The target is a type II toxin-antitoxin system mRNA interferase toxin of the RelE/StbE family, from a Patescibacteria bacterium.

Target sequence: MSYKLYLTRRVHKDLRSIPKDTKKHINKAISNLHGNPLPHNSKKIQNIDDYYRIRIRNYRIIYHFKKQIVTITIVKIQHRKDVYKNFP

Starting design, an antibody Fv with a heavy chain (HC) and a light chain (LC), each numbered sequentially from its first residue: VH: DVQLVESGGGLVQPGGSRKLSCAASGFTFSKYDMHWVRQAPEKGLEWVAYISYDGDDKYYADTVKGRFTISRDNPKNTLFLQMTSLRSEDTAMYYCAREEFLDDPDISFLDVWGAGTTVTVSS VL: DIQLTQSPASLAVSLGQRVTISCRASESVRALHVNYLQWYQQKPGQPPKLLIYAASNLASGVPARFSGSGSGTDFSLNIHPVEEDDIAMYFCQQTLFDPLTFGGGTKLEIK

The structures and binding effects described here all come from computation; none has been measured in a laboratory.

## Design 1: HC E99R + HC D106I + LC L32M + LC D98E

This design combined four mutations: E99R and D106I in the third heavy-chain loop (CDR-H3), L32M in CDR-L1 and D98E in CDR-L3. Together they were predicted to be strongly harmful, and the starting design remained the best design so far. In that design, HC E99 formed salt bridges with the target's R9 and K13, HC D106 did the same with R10 and K76, and LC D98 paired with R9. LC L32 packed against I48, Y51 and V75. The model could not place the mutated binder with confidence, so there are no new contacts to compare. A likely contributor is charge: E99R set a positive side chain where a negative one had faced two basic target residues. With four mutations made at once, the share of each is unknown.

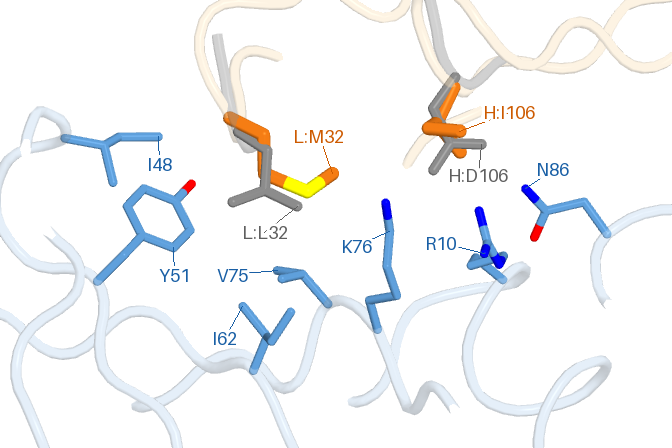
Close-up of HC D106I and LC L32M, with the variant laid onto the earlier design's pose, the old side chains in gray, the new ones in orange and target residues including R10, I48, Y51, V75 and K76 in blue. The close-ups each come from a single predicted structure, whose polar contacts are dashed; some don't hold up in repeat predictions, and the text doesn't count them.

## Design 2: HC F101D + HC D106W + LC A31T + LC L96D

Two mutations fell in CDR-H3 (F101D and D106W), one in CDR-L1 (A31T) and one in CDR-L3 (L96D). The set was predicted to diminish binding, so the starting design was kept. There were gains: HC D101 formed a salt bridge with the target's K13, where F101 had only grazed R10, and HC W106 packed on R9, R10 and K13. But W106 gave up D106's salt bridges with R10 and K76. LC D96 kept the backbone hydrogen bond with R9 yet lost leucine's packing on T8, while LC T31 still packed on V75. Nearby, LC L32 lost its backbone hydrogen bond to Y51, and LC H33 no longer packed on I48. The losses may have outweighed the new charge pair, though the mutations cannot be judged separately.

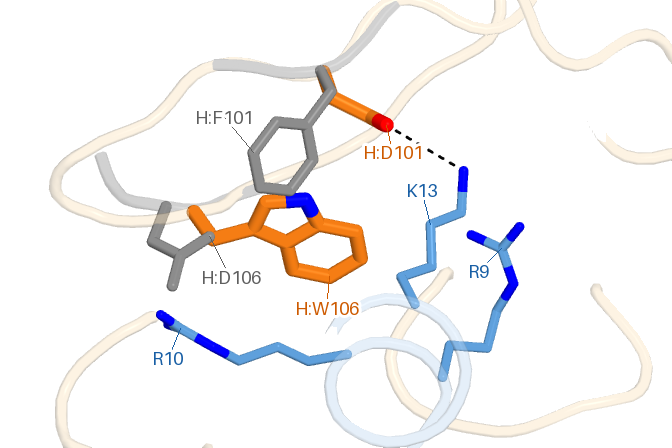
Close-up of HC F101D and HC D106W, with the old binder laid onto the new pose, beside the target's R9, R10 and K13.

## Design 3: HC Y53M + HC E99Y

Here Y53M in CDR-H2 was joined with E99Y in CDR-H3. The pair was strongly disfavored by the calculation, and the best design so far did not change. Before mutation, HC Y53 packed on the target's P88, and HC E99 held salt bridges with R9 and K13. No trustworthy placement came out for the new binder, so the fate of these contacts is unclear. One plausible factor is that tyrosine, being neutral, cannot replace glutamate's charge pairing with two basic residues. What Y53M did by itself remains open.

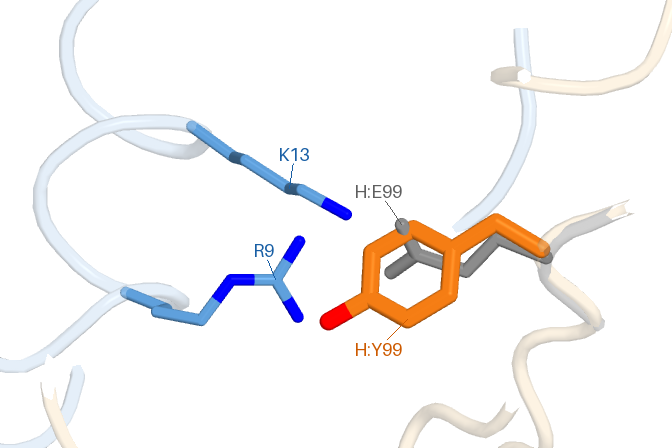
Close-up of HC E99Y, with the variant laid onto the earlier design's pose, near the target's R9 and K13.

## Design 4: HC S108T + LC L96E

This design carried S108T in CDR-H3 and L96E in CDR-L3. It was predicted to be strongly harmful and was not carried forward. HC S108 had made a hydrogen bond to the target's R9. LC L96 had packed on T8 and shared a backbone hydrogen bond with R9. The modelled pose was again too uncertain to show what replaced them. Exchanging a greasy leucine for a charged glutamate probably suited the packing against T8 poorly, but S108T changed at the same time and may have contributed.

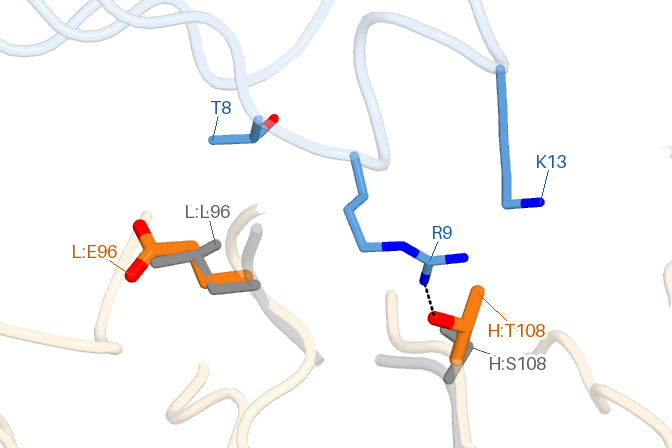
Close-up of HC S108T and LC L96E, with the target's T8, R9 and K13.

## Design 5: HC D33Y + HC E99R + LC R30K + LC L100M

The mutations were D33Y in CDR-H1, E99R in CDR-H3, R30K in CDR-L1 and L100M in CDR-L3. This combination, too, was predicted to diminish binding greatly, leaving the starting design in place. HC D33 had formed a salt bridge with the target's K13, and HC E99 had paired with both R9 and K13. LC L100 packed on R9, while LC R30 made only slight contact with Y51. The new pose was not reliable enough to read. Two of the mutations removed negative charge opposite basic residues, and E99R added positive charge as well, which is a reasonable suspect for the loss but not an isolated one.

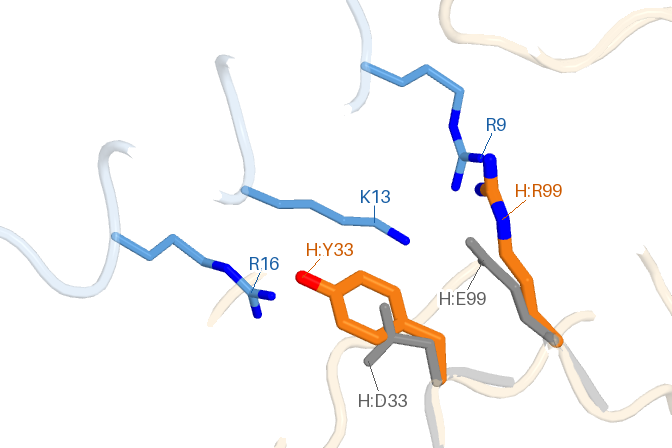
Close-up of HC D33Y and HC E99R, with the variant laid onto the earlier design's pose, near the target's R9, K13 and R16.

## Design 6: HC Y53D

A single mutation in CDR-H2 replaced tyrosine with aspartate. It was predicted to be helpful, and the design with HC D53 became the best design so far. The contacts do not explain why. HC Y53 had packed on the target's P88, whereas D53 settled into no lasting contact with the target at all. Because nothing else changed, the predicted gain belongs to this mutation, at least in this context, but its cause stays open.

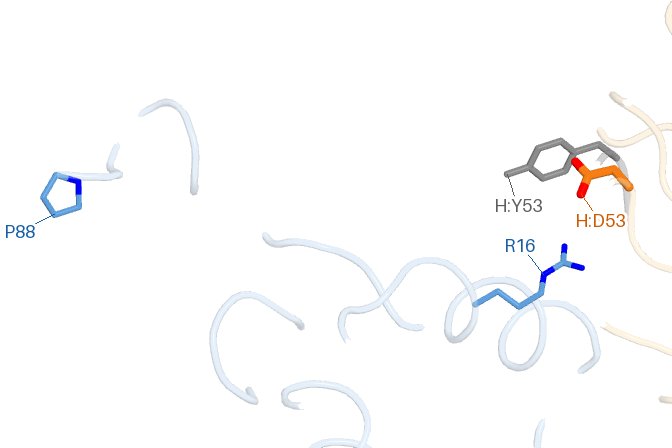
Close-up of HC Y53D, with the target's R16 and P88.

## Design 7: HC D103E

This mutation lengthened an acidic side chain in CDR-H3 without altering its charge. It was predicted to be harmless, with no real change in binding, and the best design so far kept D103. Neither the aspartate nor the glutamate held a stable contact with the target. A small change of size at a position that touches nothing would be expected to matter little.

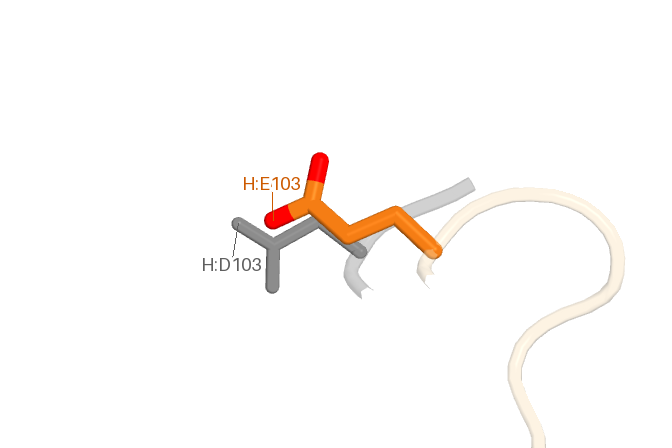
Close-up of HC D103E, where no target residue lies close enough to be drawn.

## Design 8: LC F97Y

In CDR-L3, phenylalanine gave way to tyrosine, which adds a hydroxyl group to the same ring. The mutation was disfavored by the calculation, and F97 was retained. Both side chains packed on the target's L7, T8 and T73, so the list of contacts reveals no difference. The added polar group may sit less comfortably in this packed spot, but that is only an inference.

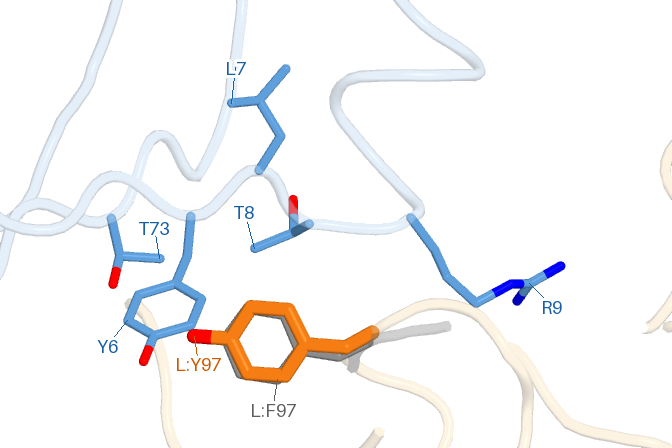
Close-up of LC F97Y, with the target's Y6, L7, T8, R9 and T73.

## Design 9: HC Y59Q + HC S108Y

Y59Q in CDR-H2 was paired with S108Y in CDR-H3. The two were predicted to be strongly harmful, so neither was adopted. HC S108 had made a hydrogen bond to the target's R9; the much larger Y108 only brushed R9 and R10. HC Y59 had lightly touched H12, and Q59 kept no stable contact. The salt bridge between HC D57 and the target's R16 also disappeared. Tyrosine's bulk may have been hard to fit where a small serine had been, though Y59Q could share the blame.

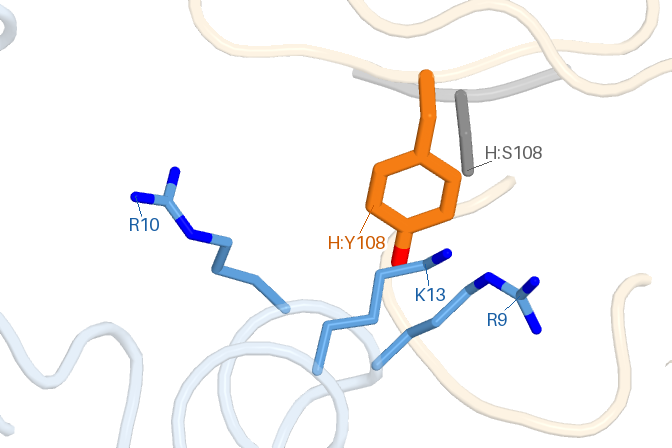
Close-up of HC S108Y, with the target's R9, R10 and K13.

## Design 10: LC T95S + LC D98N

Both mutations lay in CDR-L3. They were predicted to boost binding, and the design carrying LC S95 and LC N98 alongside HC D53 became the best design so far. LC D98 had packed on the target's R9 and formed a salt bridge with it. N98 still packed there, but held R9 through a hydrogen bond instead. LC S95, like T95, only skimmed R9. Elsewhere, HC S52 now packed on R16, HC F101 on K13 and LC L32 on I62, while HC E99 lost its salt bridge with K13. Asparagine is polar without being charged, and that seems to have been enough beside R9. Since T95S came with it, the gain cannot be assigned to D98N alone.

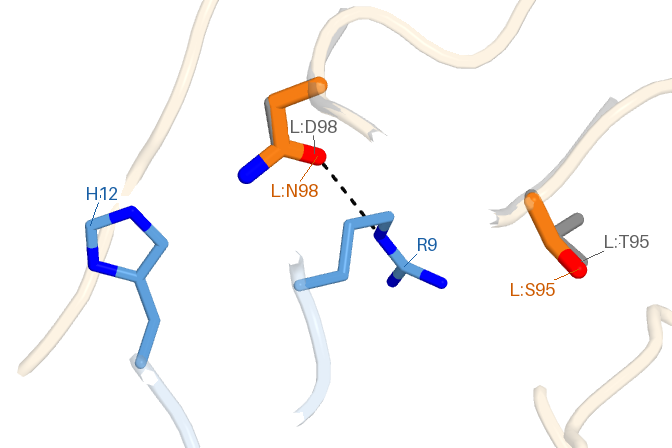
Close-up of LC T95S and LC D98N, with the target's R9 and H12.

## Design 11: HC D53Y + HC D103E + LC F97L + LC N98D

Two of these mutations, D53Y in CDR-H2 and N98D in CDR-L3, restored starting residues; D103E in CDR-H3 and F97L in CDR-L3 did not. The combination was predicted to be harmful, and the best design so far stood. HC Y53 packed on the target's R16, where D53 had made no stable contact, and HC E103 just reached R10. LC D98 regained its salt bridge with R9, and HC E99 recovered its own with K13. LC L97 packed on Y6 and T8 but gave up F97's contacts with L7 and T73. That smaller greasy surface might have cost something, yet the four changes cannot be untangled, and the extra salt bridges did not bring a better prediction.

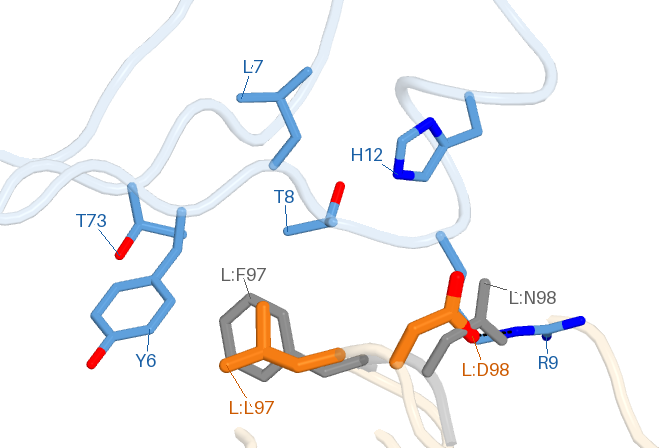
Close-up of LC F97L and LC N98D, with the target's Y6, L7, T8, R9, H12 and T73.

## Design 12: HC S52K

One mutation in CDR-H2 exchanged a small polar serine for a long, positively charged lysine. It was predicted to diminish binding, and S52 stayed. HC S52 had packed on the target's R16, but K52 found no stable contact. Around it, HC D33 lost a salt bridge with R16 and HC Y50 lost a hydrogen bond to it. The probable reason is repulsion between two positive charges, lysine on the binder and arginine on the target.

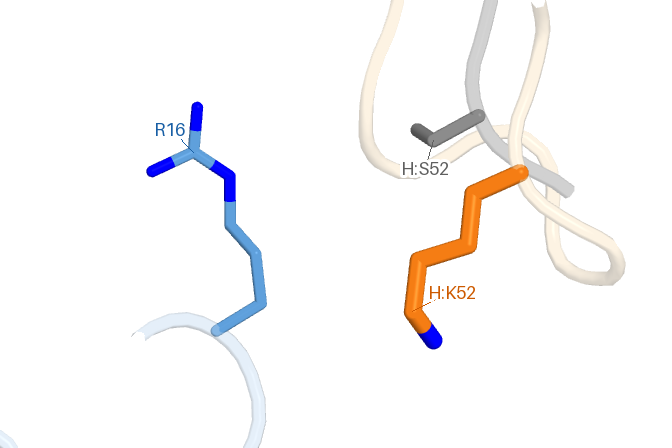
Close-up of HC S52K, with the target's R16.

## Design 13: HC E99D

This mutation in CDR-H3 kept the negative charge but shortened the side chain. Even so, it was disfavored by the calculation, and E99 was retained. Both residues formed a salt bridge with the target's R9. LC S95 gained a backbone hydrogen bond to R9, while LC L32 no longer packed on K76. These mixed changes do not settle the matter; the shorter reach of aspartate may make it a poorer partner here.

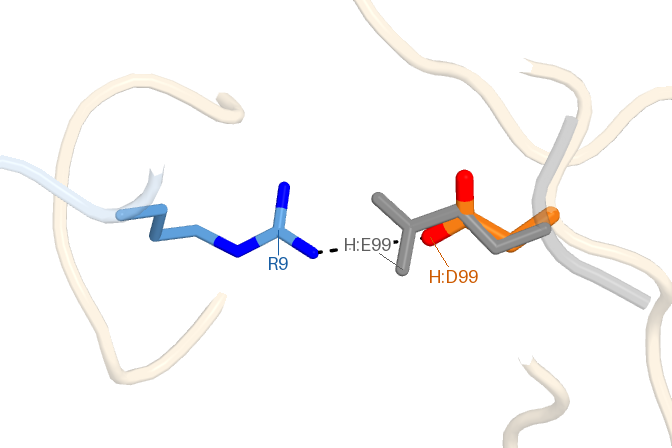
Close-up of HC E99D, with the target's R9.

## Design 14: HC D53Y + HC I107A + LC R30K + LC F97L

The four mutations were D53Y in CDR-H2, I107A in CDR-H3, R30K in CDR-L1 and F97L in CDR-L3. Together they were predicted to be helpful, and all four were carried into the best design so far. HC Y53, the starting residue once more, packed on the target's R16. LC L97 packed on T8 alone, a smaller footprint than F97's contact with Y6, L7, T8 and T73. LC K30 grazed Y51 much as R30 had, and neither I107 nor A107 held a stable contact.

Other residues shifted too. HC E99 regained its salt bridge with K13, HC D103 formed one with R10, and LC L32 packed on I48. In exchange, HC S52 and HC D57 stopped packing on R16, and HC D106 lost its salt bridge with K76. The added charge pairs with K13 and R10 may have helped, but no single mutation can claim the gain.

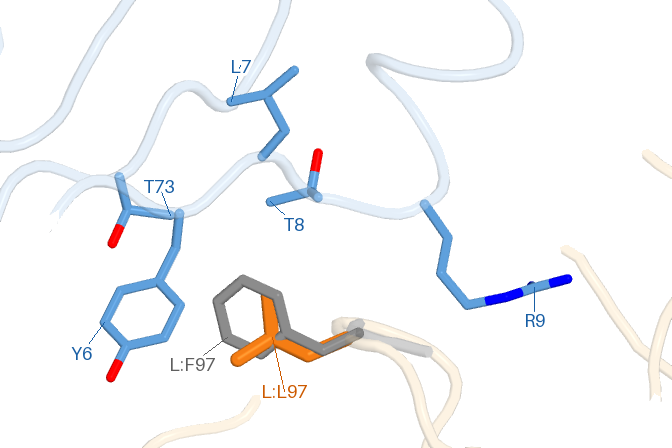
Close-up of LC F97L, with the target's Y6, L7, T8, R9 and T73.

## Design 15: HC E99Y + HC D104K

Both mutations sat in CDR-H3, and each removed a negative charge. The pair was predicted to be strongly harmful and was not adopted. HC E99 had formed salt bridges with the target's R9 and K13. Y99 packed on R9 and made a hydrogen bond to it, but lost K13. HC D33's salt bridge with K13 and HC S108's hydrogen bond to R9 vanished as well. Neither D104 nor K104 had a stable contact. Losing negative charge beside a basic surface is the likeliest reason, with D104K an unresolved partner.

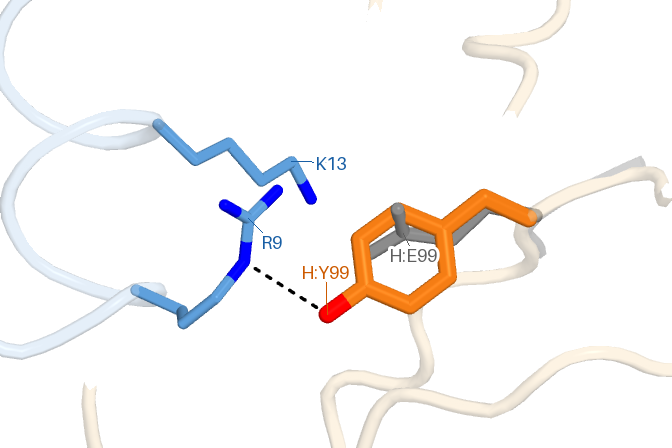
Close-up of HC E99Y, with the target's R9 and K13.

## The best design overall

Design 14 finished as the best, and it was predicted to bind far better than the starting design. It differs from the start by HC I107A and LC R30K, T95S, F97L and D98N; position 53 of the heavy chain is back to tyrosine.

Final design: VH: DVQLVESGGGLVQPGGSRKLSCAASGFTFSKYDMHWVRQAPEKGLEWVAYISYDGDDKYYADTVKGRFTISRDNPKNTLFLQMTSLRSEDTAMYYCAREEFLDDPDASFLDVWGAGTTVTVSS VL: DIQLTQSPASLAVSLGQRVTISCRASESVKALHVNYLQWYQQKPGQPPKLLIYAASNLASGVPARFSGSGSGTDFSLNIHPVEEDDIAMYFCQQSLLNPLTFGGGTKLEIK

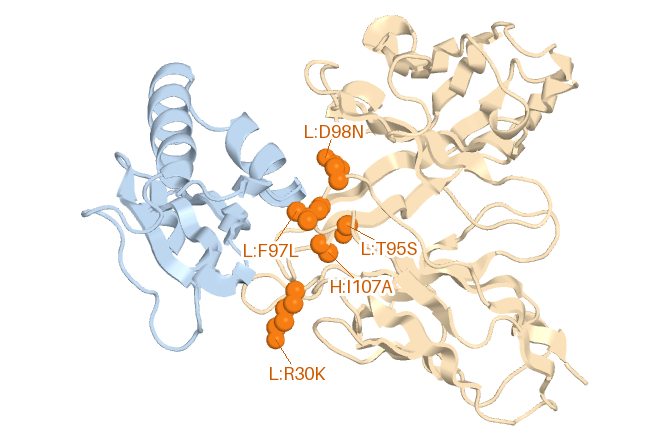
The whole final complex, with the target in pale blue, the binder in pale orange and the side chains that differ from the start as orange spheres.

## What this target wants from a binder

The predictions favor negative charge on the heavy chain, facing the target's basic R9, R10, K13 and R16. HC E99 is the clearest case: arginine, tyrosine and aspartate were all disfavored there, although only aspartate was tested alone. In the final model, HC D33, D103 and D106 also form salt bridges with this surface. Added positive charge is best avoided, as S52K showed by itself.

Small or neutral polar side chains suit some places near R9. HC S108 is favored over threonine or tyrosine, though each came with another mutation. LC N98 appeared in the better designs, but it arrived with T95S.

The light chain's share is greasier. LC L32 packs on I48, Y51 and V75, and LC L96 on T8; designs with an acid at position 96 fared worse, always in company. At LC 97, tyrosine alone was disfavored, while leucine appeared in one worse and one better combination, so its value depends on context or remains unresolved. The same caution applies to HC 53, where aspartate helped alone and tyrosine later returned within a better set.